Mutating an antibody Fv against an Acidobacteriota amidase

The starting design was an antibody Fv modelled against a mostly helical surface of an amidase from Acidobacteriota. Every structure and outcome described here was computed, and none was measured.

Starting design: VH: EVQLVESGGGLVQPGGSLRLSCAASGYTISEYPINWVRQAPGKGLEWVGWIDSDIGAKTYAADFKRRFTFSLDTSKSTAYLQMNSLRAEDTAVYYCAKQITIIEHYTRVIDVWGQGTLVTVSS VL: DIQLTQSPSSLSASVGDRVTITCSASQDGGKNLNWYQQKPGKAPKVLIYFASSLMSGVPSRFSGSGSGTDFTLTISSLQPEDFATYYCQQNYLVIITFGQGTKVEIK

Target, possibly one domain of the protein: MDPNLTSPPVTPLAADLLQHVQVLSTTMRIHDLTIDKPEIIEYLRRIAPSKQEIALVHALEVGITEMQARRERRH

Predicted structure:
């Protein structure tokens, strides 16, 4: 008898992180993220499919740069 | 072979304007960002900014934001740097350079440079 | 903007010497740092990206290391064609900056 063999191996990290964005120590992973924002969709639709991921990362960098600039002005 | 050739440099008086051209060959100019980098005589490299028309983005270094403007004409395979209100300290060799993004880390690399065009701002 | 300070500003070395150039960043940008070589009268050429990755065609005597704020370019055995000025360049976010350069001269 081994009652531990009836227990599923539970790794709650994966279940708790079924949210669509996981931030790790040196990387960020995005899984199955669905975005229903028309302005974002239209922006990316104008961009060649091969560049859409680069454009998304660039938009995040611009946004972060602006948020950091706002923080510096308050400080 | 990918090539970039700058032109339009020359002597201009302080307060004047000048438009530099960057002619691209061997690739479609809109596929990759174009950087502008300058180098004053005997000095180091100074980034002016970049344009990526495919993603609709321009970024200028702070010192140039009010005086310099980037544009791109894909039908002529040419990028432009419009410089206004020129000062003596704008005297430099101006490079245009192609940028790539290495997807694994989204690392931007300036991989192909032109040979530069000299702008001299002097009375 | 991230400021980059290279050290030394210049150095003299002989063919065969091991040369080490450092670059210090004012902010932690991870490994988002590139190295360029510029020979007199020529445009710059990228050697290393992402702190330590060699560009295609760059000789293996060039190597890069570092992360965060402190970075090193090493030339293991200096060759005659390596006398040049070397620049570090950060691309942490959308703003690009260059270090002031390190001139490597023949002794």
């Amino acid at each position: 008898m081994d009652p531990n063999l009836t227990s599923p191996p539970v790794t709650p990290l994966a279940a708790d992180l079924l949210q669509h964005v996981q931030v790790l120590s040196t990387t960020m992973r995005i899984h199955d993220l669905t975005i229903d924002k028309p302005e974002i969709i239209e922006y990316l639709r104008r961009i060649a499919p091969s560049k859409q991921e680069i454009a998304l990362v660039h938009a995040l960098e611009v946004g972060i740069t602006e948020m950091q600039a706002r923080r510096e002005r308050r400080h | 072979e990918v090539q970039l050739v700058e032109s339009g440099g020359g002597l201009v008086q302080p307060g004047g304007s000048l438009r530099l051209s960057c002619a691209a060959s061997g690739y479609t100019i809109s596929e990759y960002p174009i950087n502008w980098v300058r180098q004053a005589p005997g000095k180091g490299l100074e980034w002016v900014g970049w344009i990526d028309s495919d993603i609709g983005a321009k970024t200028y270094a702070a010192d140039f934001k009010r005086r310099f403007t980037f544009s791109l004409d894909t039908s002529k395979s040419t990028a432009y740097l419009q410089m206004n209100s020129l000062r003596a300290e704008d005297t430099a060799v101006y490079y245009c350079a192609k940028q790539i993004t290495i997807i694994e880390h989204y690392t931007r690399v300036i991989d192909v440079w032109g040979q530069g065009t000299l702008v001299t701002v002097s009375s | 903007d991230i400021q980059l300070t290279q050290s030394p500003s210049s150095l003299s070395a002989s063919v065969g010497d091991r040369v080490t150039i450092t670059c210090s960043a004012s902010q932690d940008g991870g490994k988002n740092l590139n190295w360029y070589q510029q020979k007199p009268g020529k445009a710059p050429k990228v050697l290393i990206y992402f702190a330590s990755s060699l560009m295609s065609g760059v000789p293996s005597r060039f190597s890069g290391s570092g992360s965060g704020t402190d970075f090193t370019l090493t030339i293991s055995s200096l060759q005659p064609e390596d006398f040049a000025t070397y620049y570090c360049q950060q691309n942490y976010l959308v703003i690009i900056t260059f270090g002031q350069g390190t001139k490597v001269e023949i002794k």

Numbering runs sequentially along each chain, without an antibody scheme. Binder residues are marked VH or VL, and residues with no chain label belong to the target.

At the start, target Lys51 formed salt bridges with VH Asp52 and VH Asp54 and a backbone hydrogen bond with VH Glu31. In CDR-H2, VH Trp50 lay against His58, while VH Ile55 touched Ile47, Ala55 and His58 and made a backbone hydrogen bond to Tyr43. In CDR-H3, VH Thr101 and VH Ile103 covered Ile54, VH Tyr106 hydrogen-bonded to Glu53 and leaned on Val57, and VH Arg108 paired with Glu61. In CDR-L3, VL Leu93 rested on Glu61 and Ile64, and VL Val94 on Glu61, Val62 and Thr65. Each mutant was made from the running best, initially this design, and its mutations were kept only if computed binding improved.

1. With VH Y106S + VH R108Y + VL L93F, computed binding went down sharply. No reliable pose emerged, so the new contacts were unknown. Serine is probably too short to replace tyrosine against Glu53 and Val57, and tyrosine lacks the charge that paired arginine with Glu61, but the loss could not be assigned to one mutation.

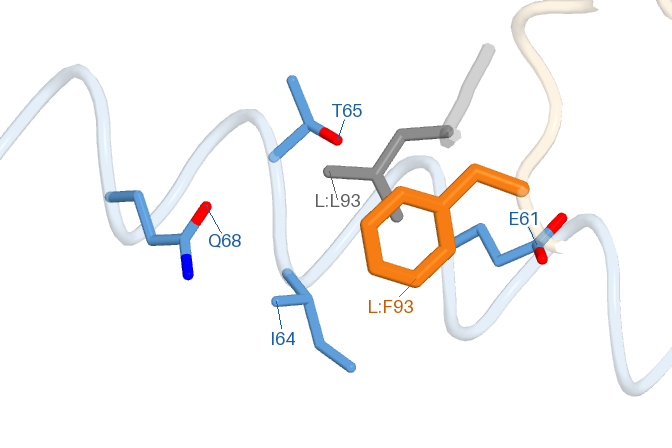
VL L93F is shown with the old side chain in gray, the new one in orange, and target Glu61, Ile64, Thr65 and Gln68 in blue. These views use one predicted model apiece and draw its polar contacts as dashes; the description keeps to bonds found in a majority of the models.

2. VL L93Y alone was expected to reduce affinity. The leucine had fitted against Glu61 and Ile64, whereas the tyrosine mutant could not be placed with confidence. A long, rigid ring may suit this spot less well than a branched aliphatic side chain.

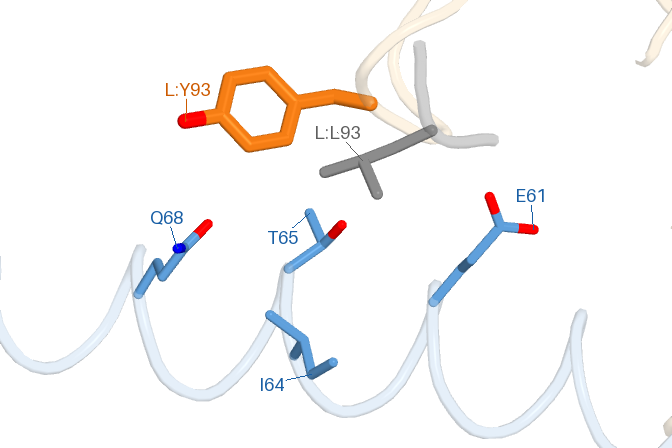
VL L93Y is shown beside target Glu61, Ile64, Thr65 and Gln68.

3. Computed binding went down with VH E31S + VL Y92F + VL L93D. The pose was uncertain. VH Glu31 had held Lys51 through a backbone hydrogen bond, which serine might preserve, and VL Tyr92 had only grazed Glu61 and Gln68. The aspartate was the likeliest problem, since it put a negative charge where leucine had touched Glu61.

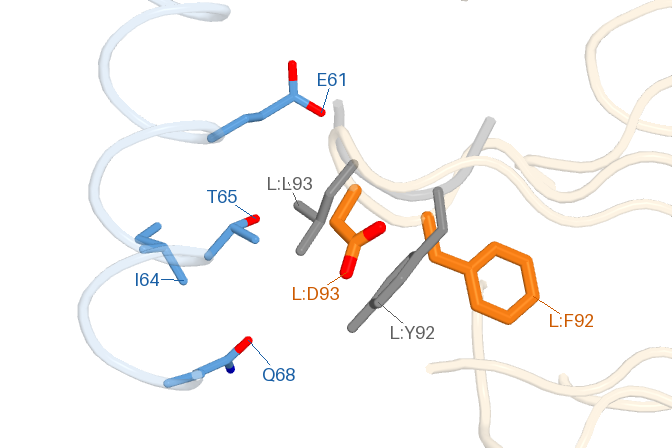
VL L93D + VL Y92F appear with target Glu61, Ile64, Thr65 and Gln68.

4. VH A57L + VH R108F + VL Y92R was expected to reduce affinity. VH Ala57 had been at the fringe of His58, and VL Tyr92 was also peripheral, but VH Arg108 had supplied a salt bridge to Glu61 that phenylalanine cannot make. Its loss is a plausible cause, though there was no dependable structure to check.

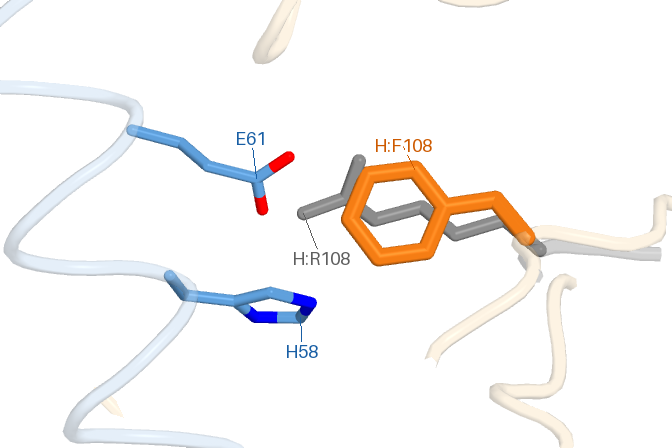
VH R108F is drawn with target His58 and Glu61.

5. For VH A57L + VL Y92P + VL L93R, computed binding went down. The model did not settle on a binding mode. Arginine might seem a good partner for Glu61, but it replaced a leucine that also touched nonpolar Ile64. Proline, which restricts the backbone, may also have distorted CDR-L3.

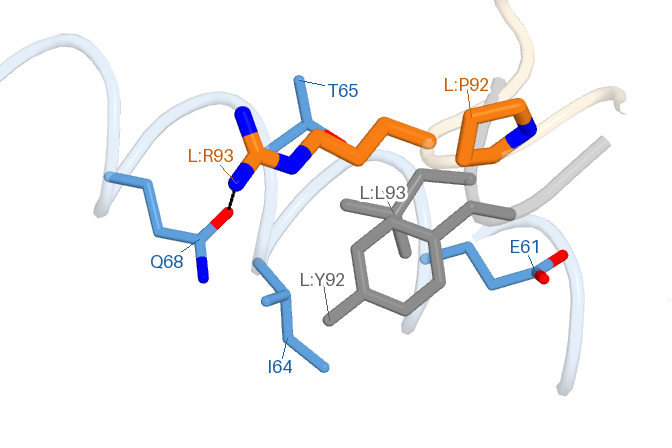
VL L93R + VL Y92P are shown near target Glu61, Ile64, Thr65 and Gln68.

6. VH I55L + VH R108K + VL V94G was expected to reduce affinity. Its contacts could not be read reliably. The two VH mutations kept their chemical class but changed the shapes offered to Ile47, Ala55, His58 and Glu61. Glycine removed the side chain that had met Glu61, Val62 and Thr65. Any of these could have contributed.

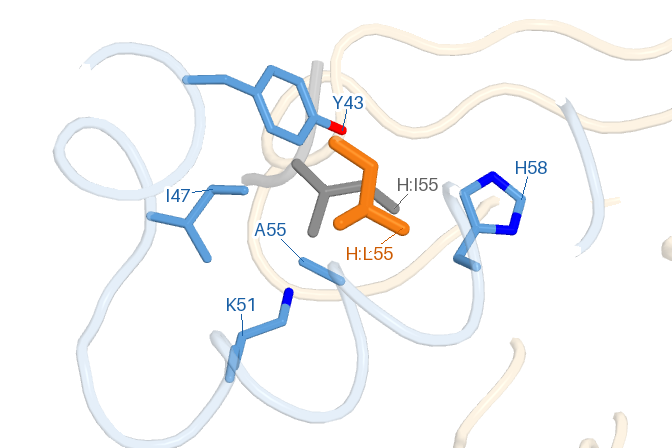
VH I55L is shown among target Tyr43, Ile47, Lys51, Ala55 and His58.

7. With VL L93D alone, computed binding went down steeply. No trustworthy pose was found, but the chemistry suggests two costs: lost nonpolar contact with Ile64 and repulsion from Glu61. The contacts did not explain why mutant 3, which contained the same mutation, suffered less.

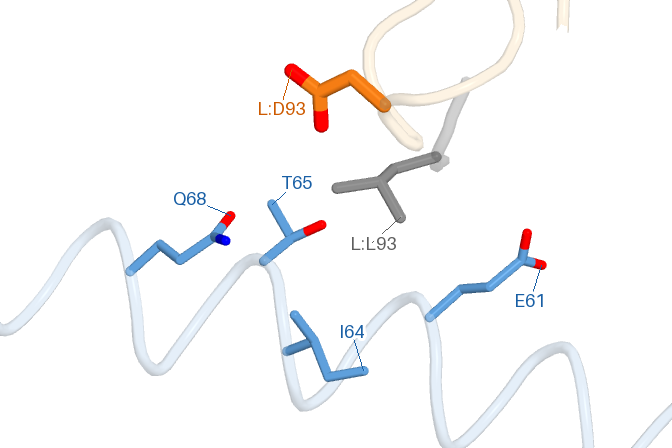
VL L93D is drawn beside target Glu61, Ile64, Thr65 and Gln68.

8. VL V94S was expected to enhance affinity, and this mutant became the running best. Valine had lain against Glu61, Val62 and Thr65. Serine kept the Val62 contact and hydrogen-bonded to Thr65 through both backbone and side chain, which may explain the gain, since a small hydroxyl group is a natural partner for threonine. The surroundings shifted too. VH Trp50 moved from His58 to Val62, VH Ala57 also reached Val62, and VH Lys65 came near the like-charged Arg73, while VH Ile55 left Ile47 and VL Leu93 left Glu61.

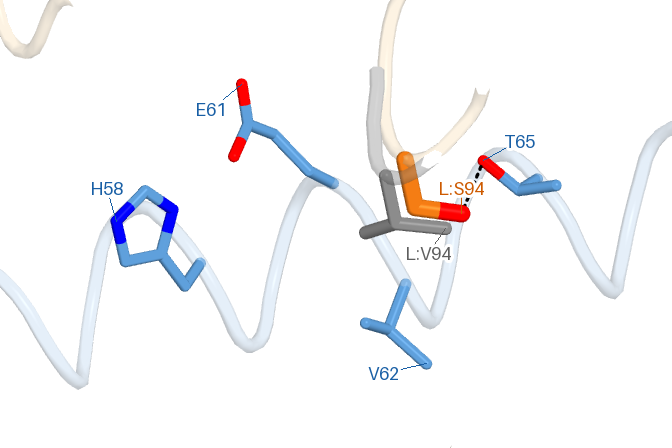
VL V94S is shown with target His58, Glu61, Val62 and Thr65.

9. Computed binding went down when VH I55S was added. Isoleucine had touched Ala55 and His58 and made a backbone hydrogen bond to Tyr43, whereas serine merely rested against Tyr43. VH Trp50 regained His58, but VH Thr101 lost its hydrogen bond to that residue and VH Arg108 also drew away from it. Nonpolar bulk at VH position 55 appeared to help seat the neighboring residues.

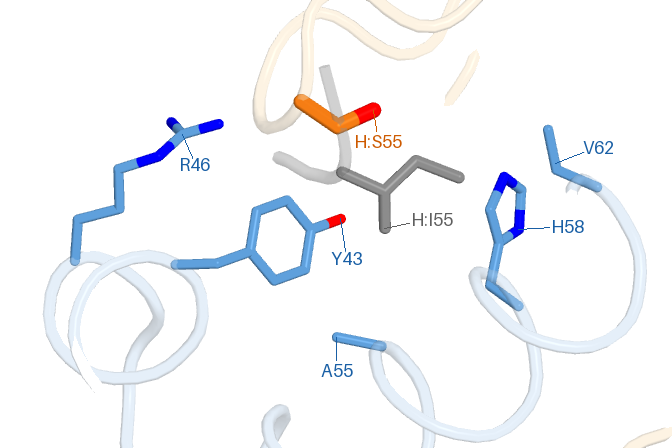
VH I55S appears with target Tyr43, Arg46, Ala55, His58 and Val62.

10. VH T101N + VH Y106W + VL L93F was expected to reduce affinity greatly. In the running best, VH Thr101 met Ile54 and His58, VH Tyr106 spanned Glu53, Ile54 and Val57, and VL Leu93 touched Ile64 and Thr65. The mutant had no credible pose. Its larger side chains may have crowded the helical surface, and tryptophan lacks the hydroxyl that tyrosine can offer Glu53.

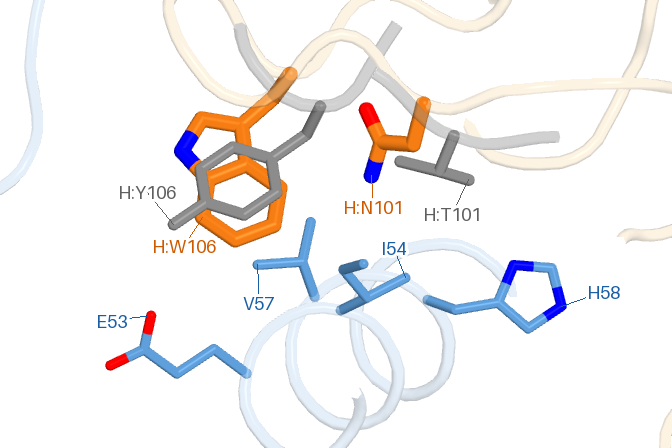
VH Y106W + VH T101N are drawn with target Glu53, Ile54, Val57 and His58.

11. VH D54S left computed binding essentially unchanged and was not kept. The salt bridge to Lys51 gave way to glancing contact with Ile47 and Lys51. Meanwhile VH Trp50 and VH Ala57 moved from Val62 to His58, VH Ile55 regained Ile47, and VH Lys65 withdrew from Arg73. Either the bridge was worth little or these shifts made up for it.

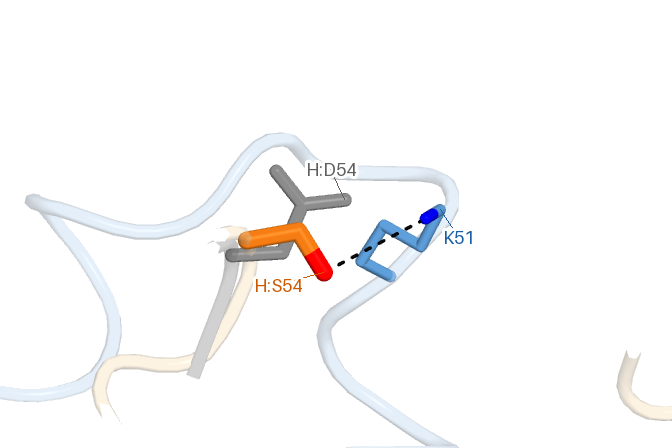
VH D54S is shown beside target Lys51, with the old binder laid onto the new pose.

12. VL L93D, now next to VL Ser94, sent computed binding far down. Leucine had been touching Ile64 and Thr65, and the aspartate mutant could not be positioned reliably. The same result in two backgrounds supported the inference that a carboxylate is poorly suited to the surface around Ile64 and Glu61.

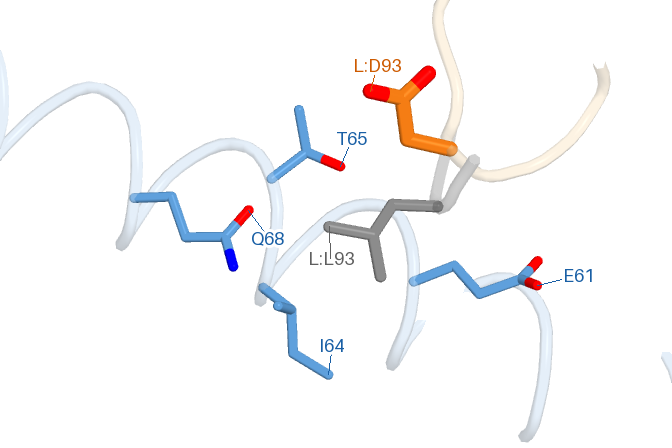
VL L93D appears with target Glu61, Ile64, Thr65 and Gln68.

13. VH I103L + VH Y106H + VH R108I was expected to reduce affinity. VH Leu103 still covered Ile54, and VH His106 kept the Glu53 hydrogen bond and the Val57 contact but no longer reached Ile54. VH Ile108 made no lasting contact, giving up both His58 and the Glu61 salt bridge. That was the most conspicuous loss, although VH Ile55 also lost its backbone hydrogen bond to Tyr43.

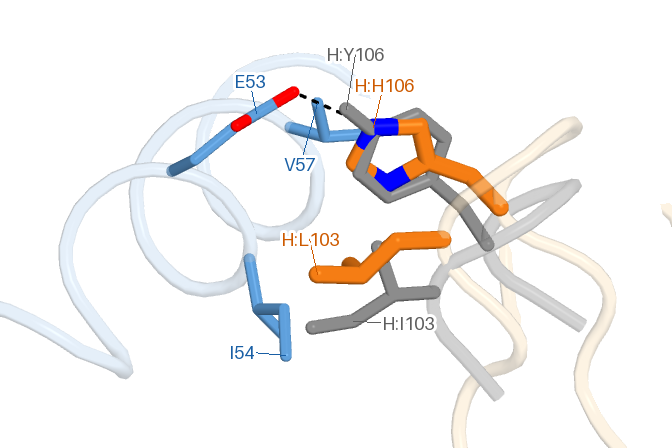
VH Y106H + VH I103L are shown with target Glu53, Ile54 and Val57.

14. With VH D54S + VH G56L + VL S94I, computed binding went up, and all three mutations passed into the running best. VH Gly56 had hardly reached Tyr43, whereas leucine lay across Tyr43, Arg46 and Ile47. VH Ser54 touched Lys51 without a salt bridge, and VL Ile94 traded the hydrogen bonds to Thr65 for packing against Glu61, Val62 and Thr65. VH Trp50 and VH Ala57 shifted from Val62 to His58. Since VH D54S alone had been neutral, the newly covered patch is an attractive explanation, but the leucine was never tested apart from VL Ile94.

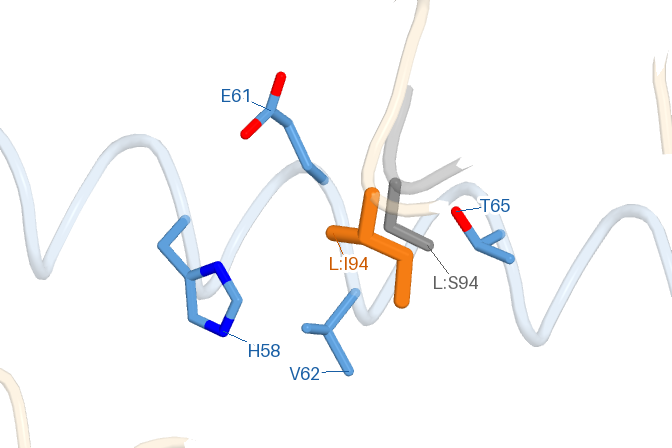
VL S94I is drawn with target His58, Glu61, Val62 and Thr65.

15. VH I34M + VH S54G + VL I94V was expected to reduce affinity. VH position 34 stayed out of contact, glycine loosened the hold on Lys51, and valine met the same target residues as isoleucine. VH Asp52 even regained its salt bridge to Lys51. The contacts explained little, although smaller side chains may have fitted less snugly.

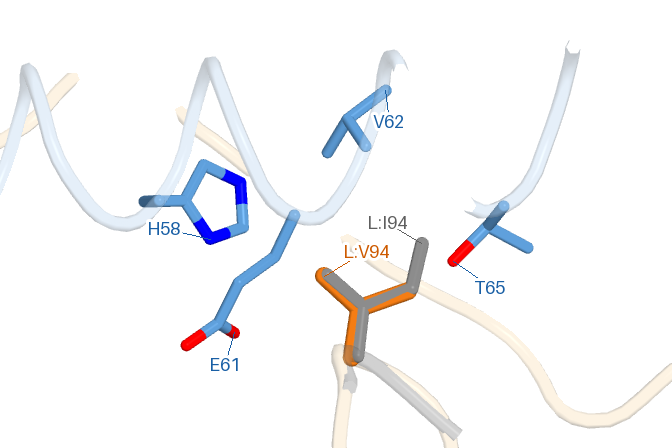
VL I94V appears beside target His58, Glu61, Val62 and Thr65.

16. Computed binding went up with VH Y32W + VH P33G + VH K58I, which became the running best. Tyrosine had only brushed Lys51, but tryptophan settled against it, and a broad aromatic ring suits lysine's long, positively charged side chain. VH Ile55 also gained contact with Ile54. VH positions 33 and 58 had no stable target contact before or after, yet they could have altered loop shape, so the credit belongs to the set.

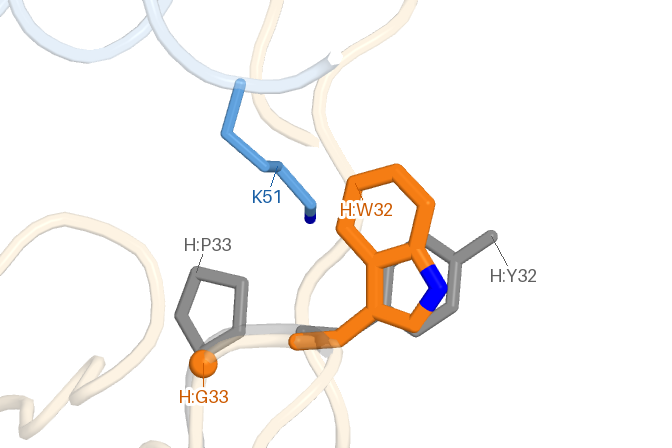
VH Y32W + VH P33G are shown with target Lys51.

17. VH W32Y + VH A57H + VL L93K was expected to reduce affinity. VH His57 added a hydrogen bond to His58, and VL Lys93 made one to Gln68. However, the leucine's contacts with Glu61, Ile64 and Thr65 disappeared, VH Tyr32 scarcely reached Lys51, VH Ile55 left Ile54, and VL Ile94 left Thr65. The new hydrogen bonds apparently did not repay the lost packing.

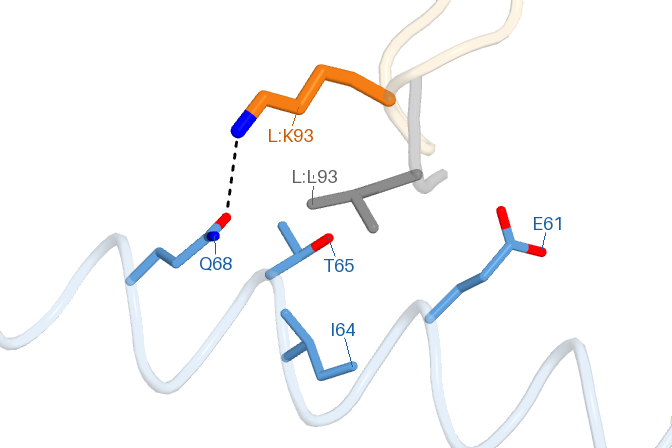
VL L93K is drawn with target Glu61, Ile64, Thr65 and Gln68.

The overall best was mutant 16, which differed from the start by VH Y32W + VH P33G + VH D54S + VH G56L + VH K58I + VL V94I. Its computed binding was far above that of the starting design, and its interface was predicted with moderate confidence.

Final design: VH: EVQLVESGGGLVQPGGSLRLSCAASGYTISEWGINWVRQAPGKGLEWVGWIDSSILAITYAADFKRRFTFSLDTSKSTAYLQMNSLRAEDTAVYYCAKQITIIEHYTRVIDVWGQGTLVTVSS VL: DIQLTQSPSSLSASVGDRVTITCSASQDGGKNLNWYQQKPGKAPKVLIYFASSLMSGVPSRFSGSGSGTDFTLTISSLQPEDFATYYCQQNYLIIITFGQGTKVEIK

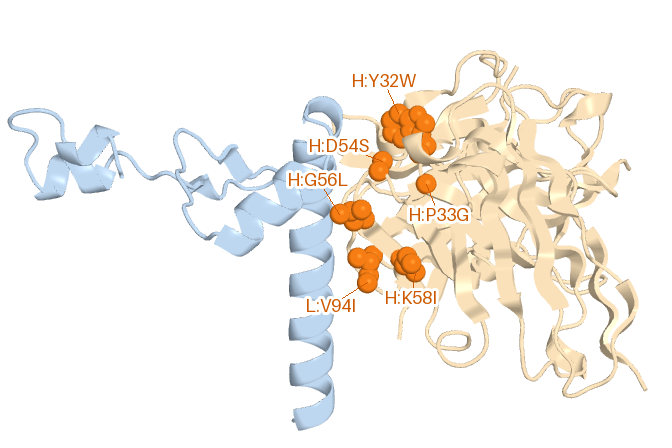
The whole final complex is shown with the target in pale blue, the binder in pale orange, and side chains that differ from the start as orange spheres.

Against this target, the predictions favored aliphatic side chains spread along the helical surface. Single mutations gave the clearest support to VL Leu93 against Ile64 and VH Ile55 against Ala55 and His58. Support for VH Leu56 over Tyr43, Arg46 and Ile47, and for VH Trp32 against Lys51, came only from combinations. VL position 94 had two workable options at Thr65, a hydrogen-bonding serine or, alongside other mutations, a bulkier isoleucine.

The favored designs also kept VH Thr101 and VH Ile103 on Ile54, VH Trp50 near His58 and Val62, and partners for both glutamates, VH Tyr106 for Glu53 and VH Arg108 for Glu61. Every mutant that altered CDR-H3 lost computed binding, though none changed a single residue there in isolation. The salt bridge from VH position 54 to Lys51 seemed dispensable. The predictions argued against aspartate at VL position 93 above all, against tyrosine there and less directly phenylalanine or basic residues, and against trading the nonpolar bulk of VH Ile55 for a small polar side chain.